# Tuning a nanobody against a thioredoxin domain-containing protein

The target is a thioredoxin domain-containing protein from Pseudonocardiaceae, possibly just one domain of it.

Target sequence: MVPVRVTTKGFAAFGTSADILFIEFDDSRSPVTAAFFRAARRHPEVVFGTVDITAEPELGRAFGISTVPTLMIVRERIVLYTCPVVPTEPLLEELIAKVRTVDMEAARRRLASRPAVAGKGVA

Starting nanobody: DVQLQASGGGSVQAGGSLRLSCVASQNIDIFSATGWYRQVPGSQRERVALILLSYKKYAGSVEGRFTISRDNAKNSIYLQMNNLKPEDSAVYYCRAQNLDGYWGQGTQVTVSS

This is the structural model for those sequences.
Amino acid sequence: MVPVRVTTKGFAAFGTSADILFIEFDDSRSPVTAAFFRAARRHPEVVFGTVDITAEPELGRAFGISTVPTLMIVRERIVLYTCPVVPTEPLLEELIAKVRTVDMEAARRRLASRPAVAGKGVA
Amino acid sequence: DVQLQASGGGSVQAGGSLRLSCVASQNIDIFSATGWYRQVPGSQRERVALILLSYKKYAGSVEGRFTISRDNAKNSIYLQMNNLKPEDSAVYYCRAQNLDGYWGQGTQVTVSS
Repeated sequence: MVPVRVTTKGFAAFGTSADILFIEFDDSRSPVTAAFFRAARRHPEVVFGTVDITAEPELGRAFGISTVPTLMIVRERIVLYTCPVVPTEPLLEELIAKVRTVDMEAARRRLASRPAVAGKGVA
Repeated sequence: DVQLQASGGGSVQAGGSLRLSCVASQNIDIFSATGWYRQVPGSQRERVALILLSYKKYAGSVEGRFTISRDNAKNSIYLQMNNLKPEDSAVYYCRAQNLDGYWGQGTQVTVSS
């Protein structure tokens, strides 16, 4: 698989396209890392997306992206983590393996107990 | 709901070392990026170090001198600071990324010439 380029208009459809989504936010000055593309090839069961925040400023604002690259991890339509990190292959492999072990019932409870800001789930 | 308590600050001469600790009141999710930040009065907070699983990132001004680590069994994050310089003087804070911006309490580090 290659990462899907995500636009503001296409985000809703992208957000429902799989159980596990990895999204790298970049801009024209910080292109998508090679590690992200290689991880997408190794893990066809995970959907990878890229967002250029210069082209899609509404997405950057909606998710509070102030630093690029930023990695966002979504599972079961809940944004689990937003990490201002440069994705490396070892980090991506660790995250992919661990995201399957997340207690999603606990994650849903945390989301339900928060104000509207915490309700920025992909759905 | 997770409270972070930073400690280990103090006064030290240039060239010295300090180890900061940050203890969480309950388990920090392993997917939560955690880090150390510092602030000098009148300046914005700056990120000094970040850890997420095996990934570590440092500010250029401290790379090679500071080491971040995490002990999940103790719910603790550490910052080993070696070869300290007067410009490292600041209040140091720890933060877990997924705590809605909640800052741990700061600990003062003062490095004298």

The site on the target combines strand residues Val79 to Cys83, the following loop through Thr88, and a helical face bearing Leu91, Glu94, Leu95, Lys98 and Val99. Val102, Arg110 and Arg114 complete it. Numbering runs sequentially along each chain, without an antibody scheme.

All structures and binding effects here are computed, and none is measured. Each mutant is compared with the parent sequence, the best design so far, and replaces it only by outperforming it.

## F31L

The starting nanobody has no reliable modelled pose, so its CDR1 residue Phe31 has no known partners. What does a smaller hydrophobe do here?

F31L is predicted to boost binding greatly and becomes the parent sequence. A pose emerges with Leu31 against target Tyr81 and Lys98. Leucine probably fits between strand and helix more easily than a rigid ring.

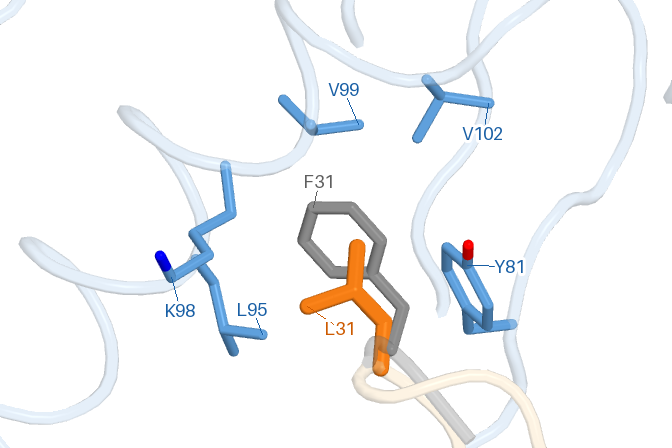
F31L, with the old side chain gray, the new one orange, and target residues including Tyr81 and Lys98 blue. Each close-up shows one of several predicted models, with close polar atoms joined by dashes; the text follows the consensus of the predictions, so the two can differ.

## Y55H

In CDR2, Tyr55 rests on target Val85, Val86, Thr88 and Leu91 and hydrogen-bonds to the Val86 backbone. Can histidine stand in?

The mutant badly underperforms in silico, and its pose becomes uncertain. The shorter, more polar ring may be unable to supply a grip on the loop that this parent depends on.

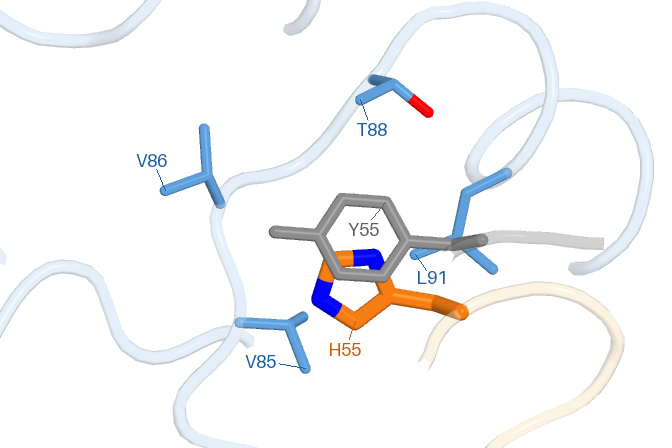
Y55H beside target Val85, Val86, Thr88 and Leu91.

## L99I

Leu99 in CDR3 has no lasting contact with the target. Does moving its branch point matter?

Predicted binding is essentially unchanged, so the parent sequence stays. Ile99 only grazes target Arg114, and nanobody Leu53 picks up target Leu91, apparently to little effect.

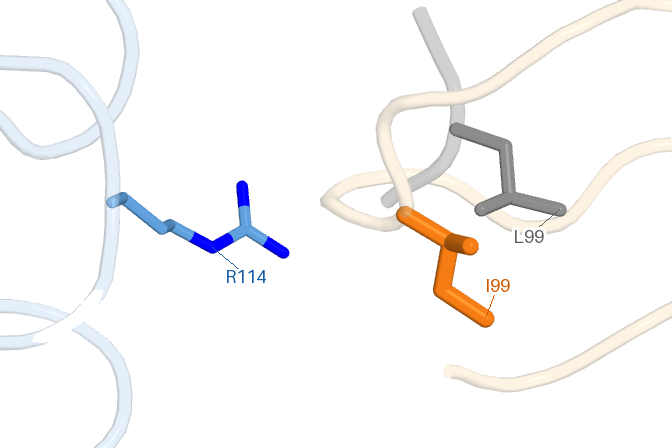
L99I near target Arg114.

## K57D

Lys57 in CDR2 just brushes target Val86. What follows from reversing its charge?

K57D is predicted to improve binding and is carried forward. The pose shifts, Asp57 has no stable partner, and nanobody Leu52 loses target Leu95. These contacts do not explain the gain.

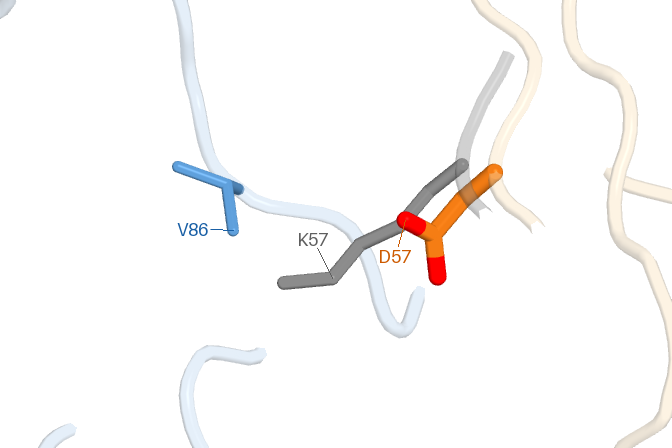
K57D near target Val86.

## Y55H with Asp57 in place

Tyr55 now lies on target Val85, Thr88 and Leu91, still bonded to the Val86 backbone. How does histidine fare in this setting?

It is predicted to impair binding severely. His55 keeps Val85 and Leu91 but loses Thr88 and the hydrogen bond, while nanobody Leu52 regains target Leu95. The weaker hold on the loop is the likely cost.

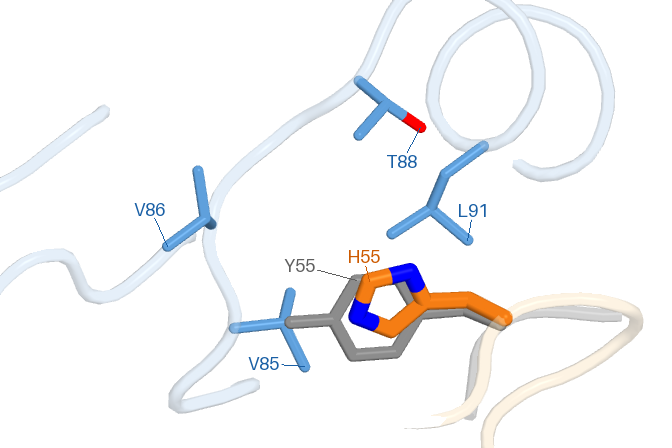
Y55H with target Val85, Val86, Thr88 and Leu91.

## N98F

The nanobody's Asn98, in CDR3, makes only glancing contact with target Arg114. What would an aromatic ring do?

The mutant performs about like its parent in silico and is not kept. In a shifted pose, Phe98 meets target Leu80 and Val102, and its backbone bonds to Arg110. CDR1 gains packing on target Cys83, Leu95 and Val102, but its Asp29 and Leu31 let go of Tyr81. Gains and losses seem to cancel.

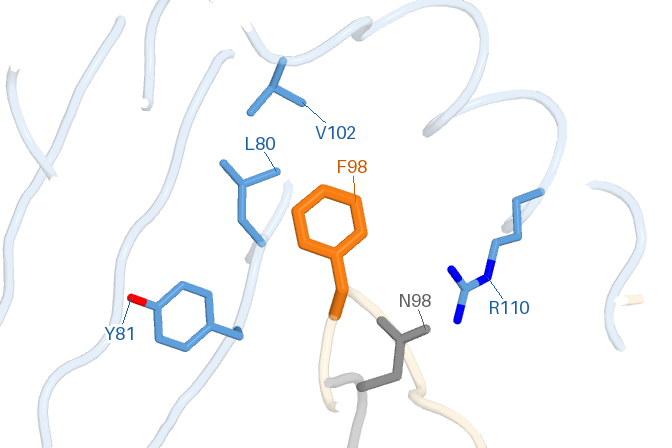
N98F, with the two designs superimposed, among target Leu80, Tyr81, Val102 and Arg110.

## S54Y

Ser54 in CDR2 hydrogen-bonds to target Glu94. Can tyrosine's hydroxyl serve instead?

S54Y is predicted to diminish binding. Tyr54 bonds to the backbone of target Pro90, and nanobody Ile30 and Leu52 gain packing on the helix. Evidently this does not make up for replacing a small, well-placed partner for Glu94.

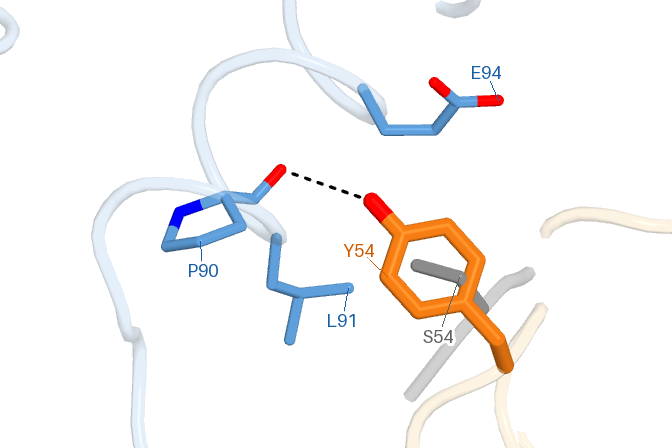
S54Y beside target Pro90, Leu91 and Glu94.

## I30G

Ile30 in CDR1 touches target Lys98 only lightly. Is its side chain needed?

Removing it is predicted to impair binding sharply. Gly30 still skims Lys98, but the pose moves. Nanobody Asp29 loses target Tyr81, Leu50 trades target Pro84 for Cys83, and Ala33 settles on target Tyr81 and Cys83. Isoleucine may hold CDR1 in a shape that flexible glycine cannot maintain.

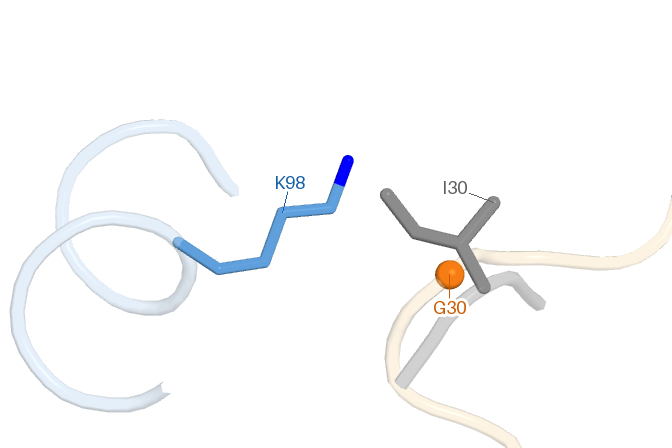
I30G next to target Lys98.

## L50G, L52M and L53V

In CDR2, Leu50 contacts target Pro84, Leu52 contacts Cys83 and Leu91, and Leu53 contacts Glu94, Leu95 and Lys98. What happens when all three change?

The mutant underperforms heavily in silico and has no dependable pose. The leucines probably form a fitted hydrophobic surface, though no single change can be blamed.

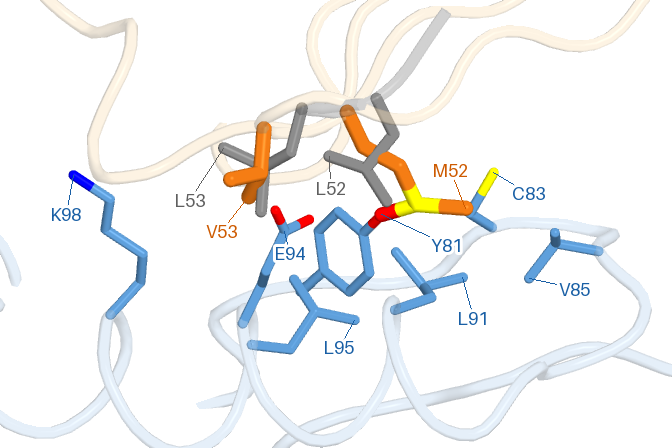
L52M and L53V facing target residues including Cys83, Leu91, Glu94, Leu95 and Lys98.

## Y55F

Tyr55 packs against target Val85, Thr88 and Leu91 and bonds to the Val86 backbone. Is the ring enough without its hydroxyl?

Y55F is predicted to diminish binding greatly. Like histidine, Phe55 keeps Val85 and Leu91 but loses Thr88 and the bond, while nanobody Leu52 gains target Leu95. This points to the hydroxyl as an anchor in this parent.

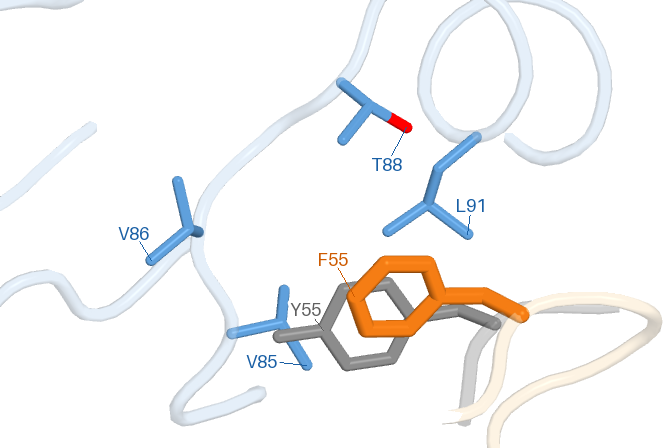
Y55F against target Val85, Val86, Thr88 and Leu91.

## L52Y

Leu52 sits against target Cys83 and Leu91. How does a larger side chain suit that spot?

A steep drop in binding is predicted, with no trustworthy pose. Tyrosine is probably too bulky, and perhaps too polar, for this hydrophobic patch.

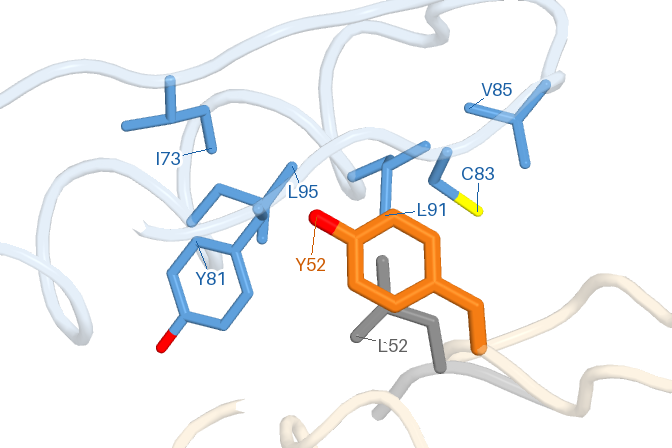
L52Y among target residues including Tyr81, Cys83, Leu91 and Leu95.

## A33S, Y55H and L99I

Ala33 in CDR1 grazes target Pro84, Tyr55 holds the target's loop and Leu91, and Leu99 has no regular partner. What do the three changes do together?

This mutant outperforms the parent sequence in silico, and all three are carried forward. Ser33 lightly touches target Thr82, Cys83 and Pro84, while His55 keeps only Leu91. Ile99, however, packs against target Val79, Leu80 and Arg114, and its backbone bonds to Thr82. Nanobody Gln97 also bonds to Thr82, and Leu52 regains target Leu95.

CDR3's hold on the strand plausibly makes the tyrosine anchor dispensable. Alone, Y55H is predicted to impair binding and L99I is neutral, while A33S is untested, so the credit belongs to the combination.

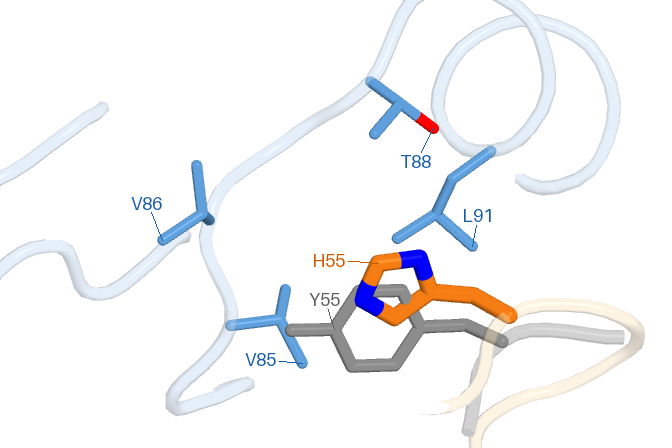
Y55H, one of the three changes, beside target Val85, Val86, Thr88 and Leu91.

## L50K, H55V and I99D

Leu50 rests on target Pro84, His55 on Leu91, and Ile99 on Val79, Leu80 and Arg114, with a backbone bond to Thr82. How do two charges and a valine fare?

Together they are predicted to impair binding drastically, and no clear pose remains. Charges at hydrophobic contacts are a likely cause, but the effects cannot be separated.

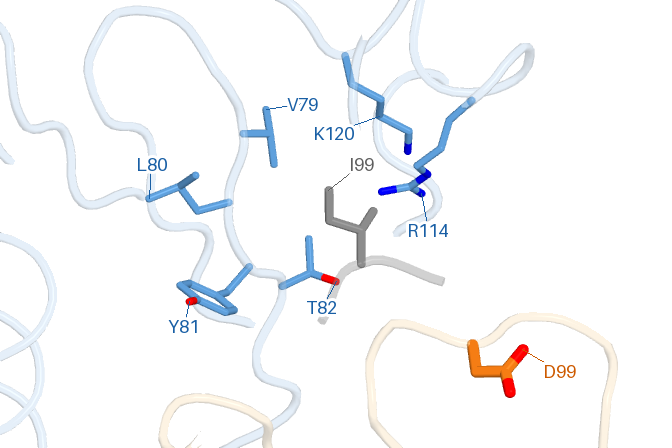
I99D, with the two designs superimposed, near target Val79, Leu80, Thr82 and Arg114.

## S54F

Ser54 still bonds to target Glu94. Could packing replace that bond?

S54F falls far short of the parent in silico. Phe54 lies against target Pro90 and Glu94, but a nonpolar ring cannot donate the hydrogen bond and probably suits the carboxylate poorly.

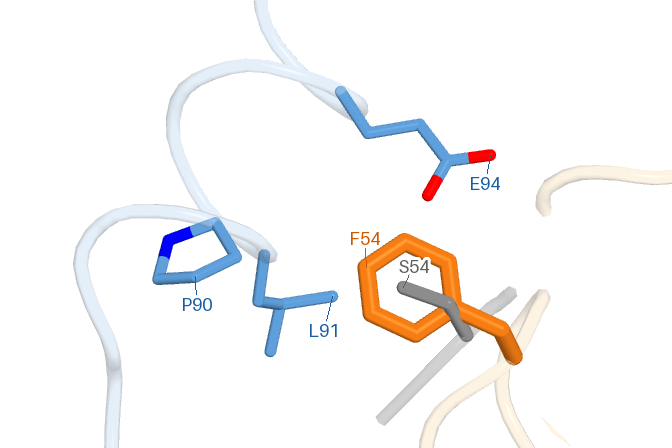
S54F with target Pro90, Leu91 and Glu94.

## L52Y, N98D and I99D

Leu52 now contacts target Cys83, Leu91 and Leu95. Nanobody Asn98 lies on target Tyr81 and pairs backbone to backbone with Thr82, while Ile99 covers Val79, Leu80 and Arg114. What comes of a tyrosine and two aspartates?

The mutant is predicted to diminish binding severely and lacks a settled pose. L52Y alone does the same in the previous parent, so the aspartates' share is unknown.

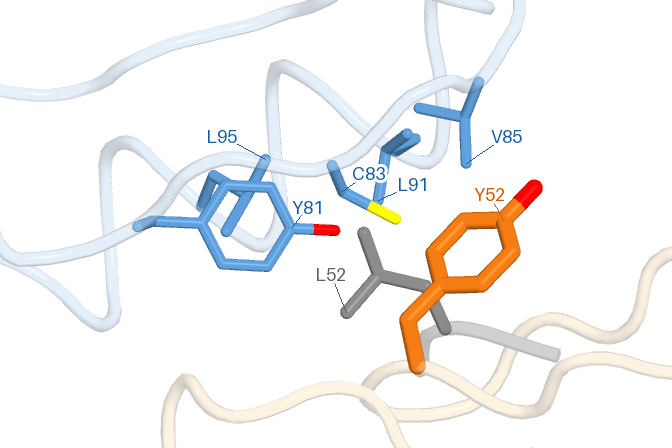
L52Y beside target Tyr81, Cys83, Val85, Leu91 and Leu95.

## L31F, D57N and I99G

Leu31 contacts target Tyr81 and Lys98, Asp57 has no steady partner, and Ile99 grips the strand and Arg114. How does the interface respond to these three changes?

It underperforms by a wide margin in silico. In a shifted pose, Phe31 adds target Leu95, Val99 and Val102, Asn57 stays unpaired, and Gly99 has only a backbone bond to Thr82. Nanobody Ser33, Leu52 and Gln97 gain contacts with the strand, but Asp29 loses target Tyr81 and Arg47 loses target Pro84. Extra contacts need not mean a better fit, though the responsible change is unclear.

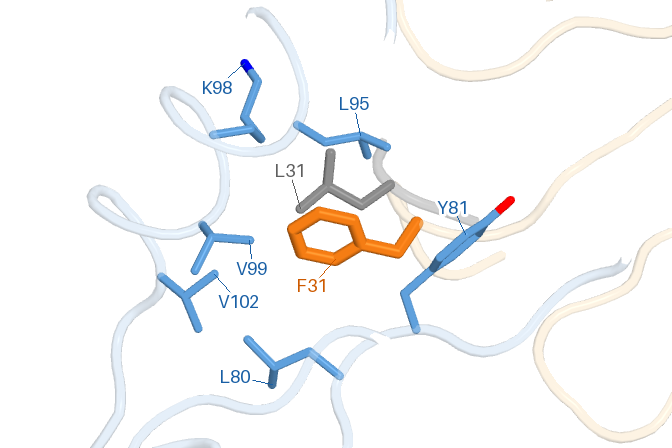
L31F among target residues including Tyr81, Leu95, Lys98, Val99 and Val102.

## L31K

Leu31 nestles against target Tyr81 and Lys98. Can lysine's long chain do that job?

L31K is predicted to impair binding greatly, leaving the pose unresolved. It likely brings a positive charge into hydrophobic surroundings, close to the like-charged Lys98.

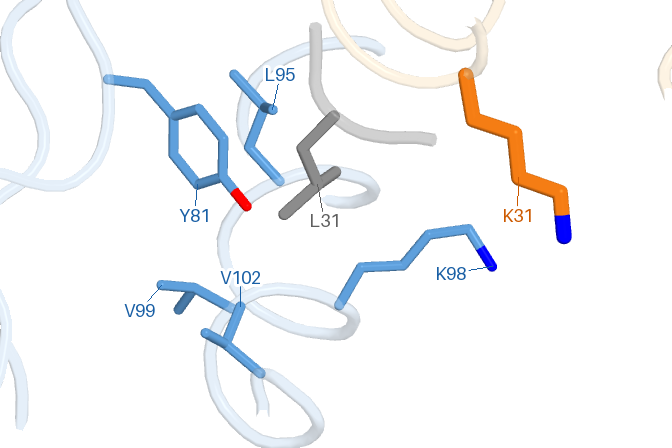
L31K, with the two designs superimposed, near target Tyr81, Leu95 and Lys98.

## S54T

Threonine offers a hydroxyl like the one Ser54 presents to target Glu94. What difference does its extra methyl group make?

A large loss of binding is predicted. Thr54 packs on Glu94 and bonds to it through both side chain and backbone. Yet nanobody Gln97 and Asn98 each lose a bond to target Thr82, and Ile99 loses target Val79. The added bulk may nudge the nanobody enough to loosen CDR3.

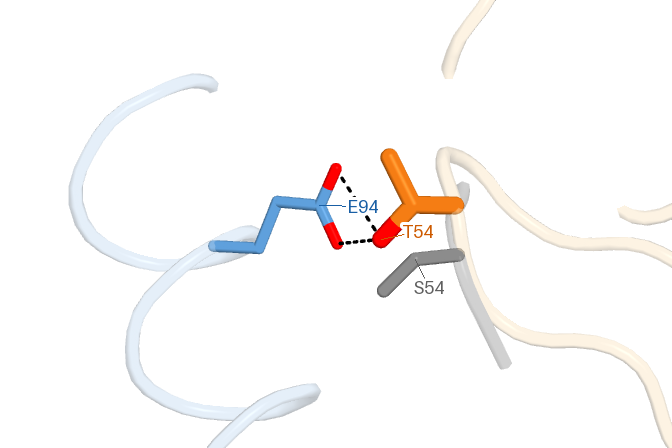
S54T next to target Glu94.

## The best design

The best design carries F31L, A33S, Y55H, K57D and L99I. It far outperforms the starting nanobody in silico and has a confidently modelled interface.

Final sequence: DVQLQASGGGSVQAGGSLRLSCVASQNIDILSSTGWYRQVPGSQRERVALILLSHKDYAGSVEGRFTISRDNAKNSIYLQMNNLKPEDSAVYYCRAQNIDGYWGQGTQVTVSS

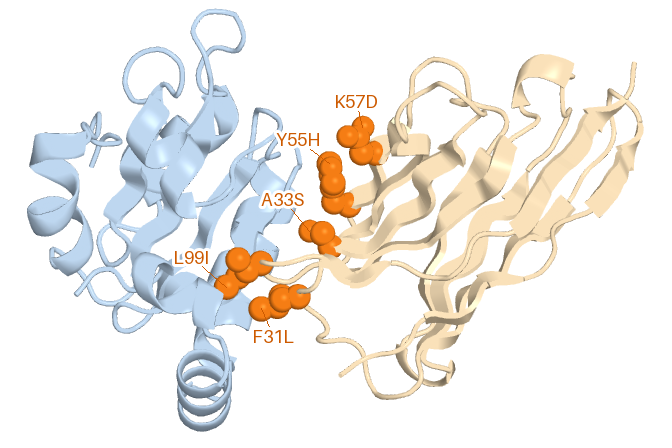
The final complex, with the target pale blue, the nanobody pale orange, and side chains that differ from the start as orange spheres.

## What this target wants

The predictions favor medium-sized aliphatic side chains where the target's strand meets its helix. Nanobody Leu31 covers target Tyr81 and Lys98, Leu52 covers Cys83, Leu91 and Leu95, Leu53 lies along the helix, and Leu50 rests on Pro84. Polar contacts border them: nanobody Asp29 to target Tyr81, Arg47 to the Pro84 backbone, and Ser54 to Glu94.

They also favor CDR3 lying along the strand. Its Gln97, Asn98 and Ile99 bond to target Thr82, Ile99 packs on Val79, Leu80 and Arg114, and Asp100 forms a salt bridge with Arg114. Without that hold, nanobody position 55 appears to need tyrosine, and histidine is favored only alongside Ser33 and Ile99. Aspartate is preferred to lysine at 57, for reasons the contacts do not reveal.

The predictions argue against phenylalanine or lysine at nanobody position 31, glycine at 30, tyrosine at 52, and side chains larger than serine at 54. Glycine or a charge at 50 or 99 also looks risky, although those changes appear only in combinations.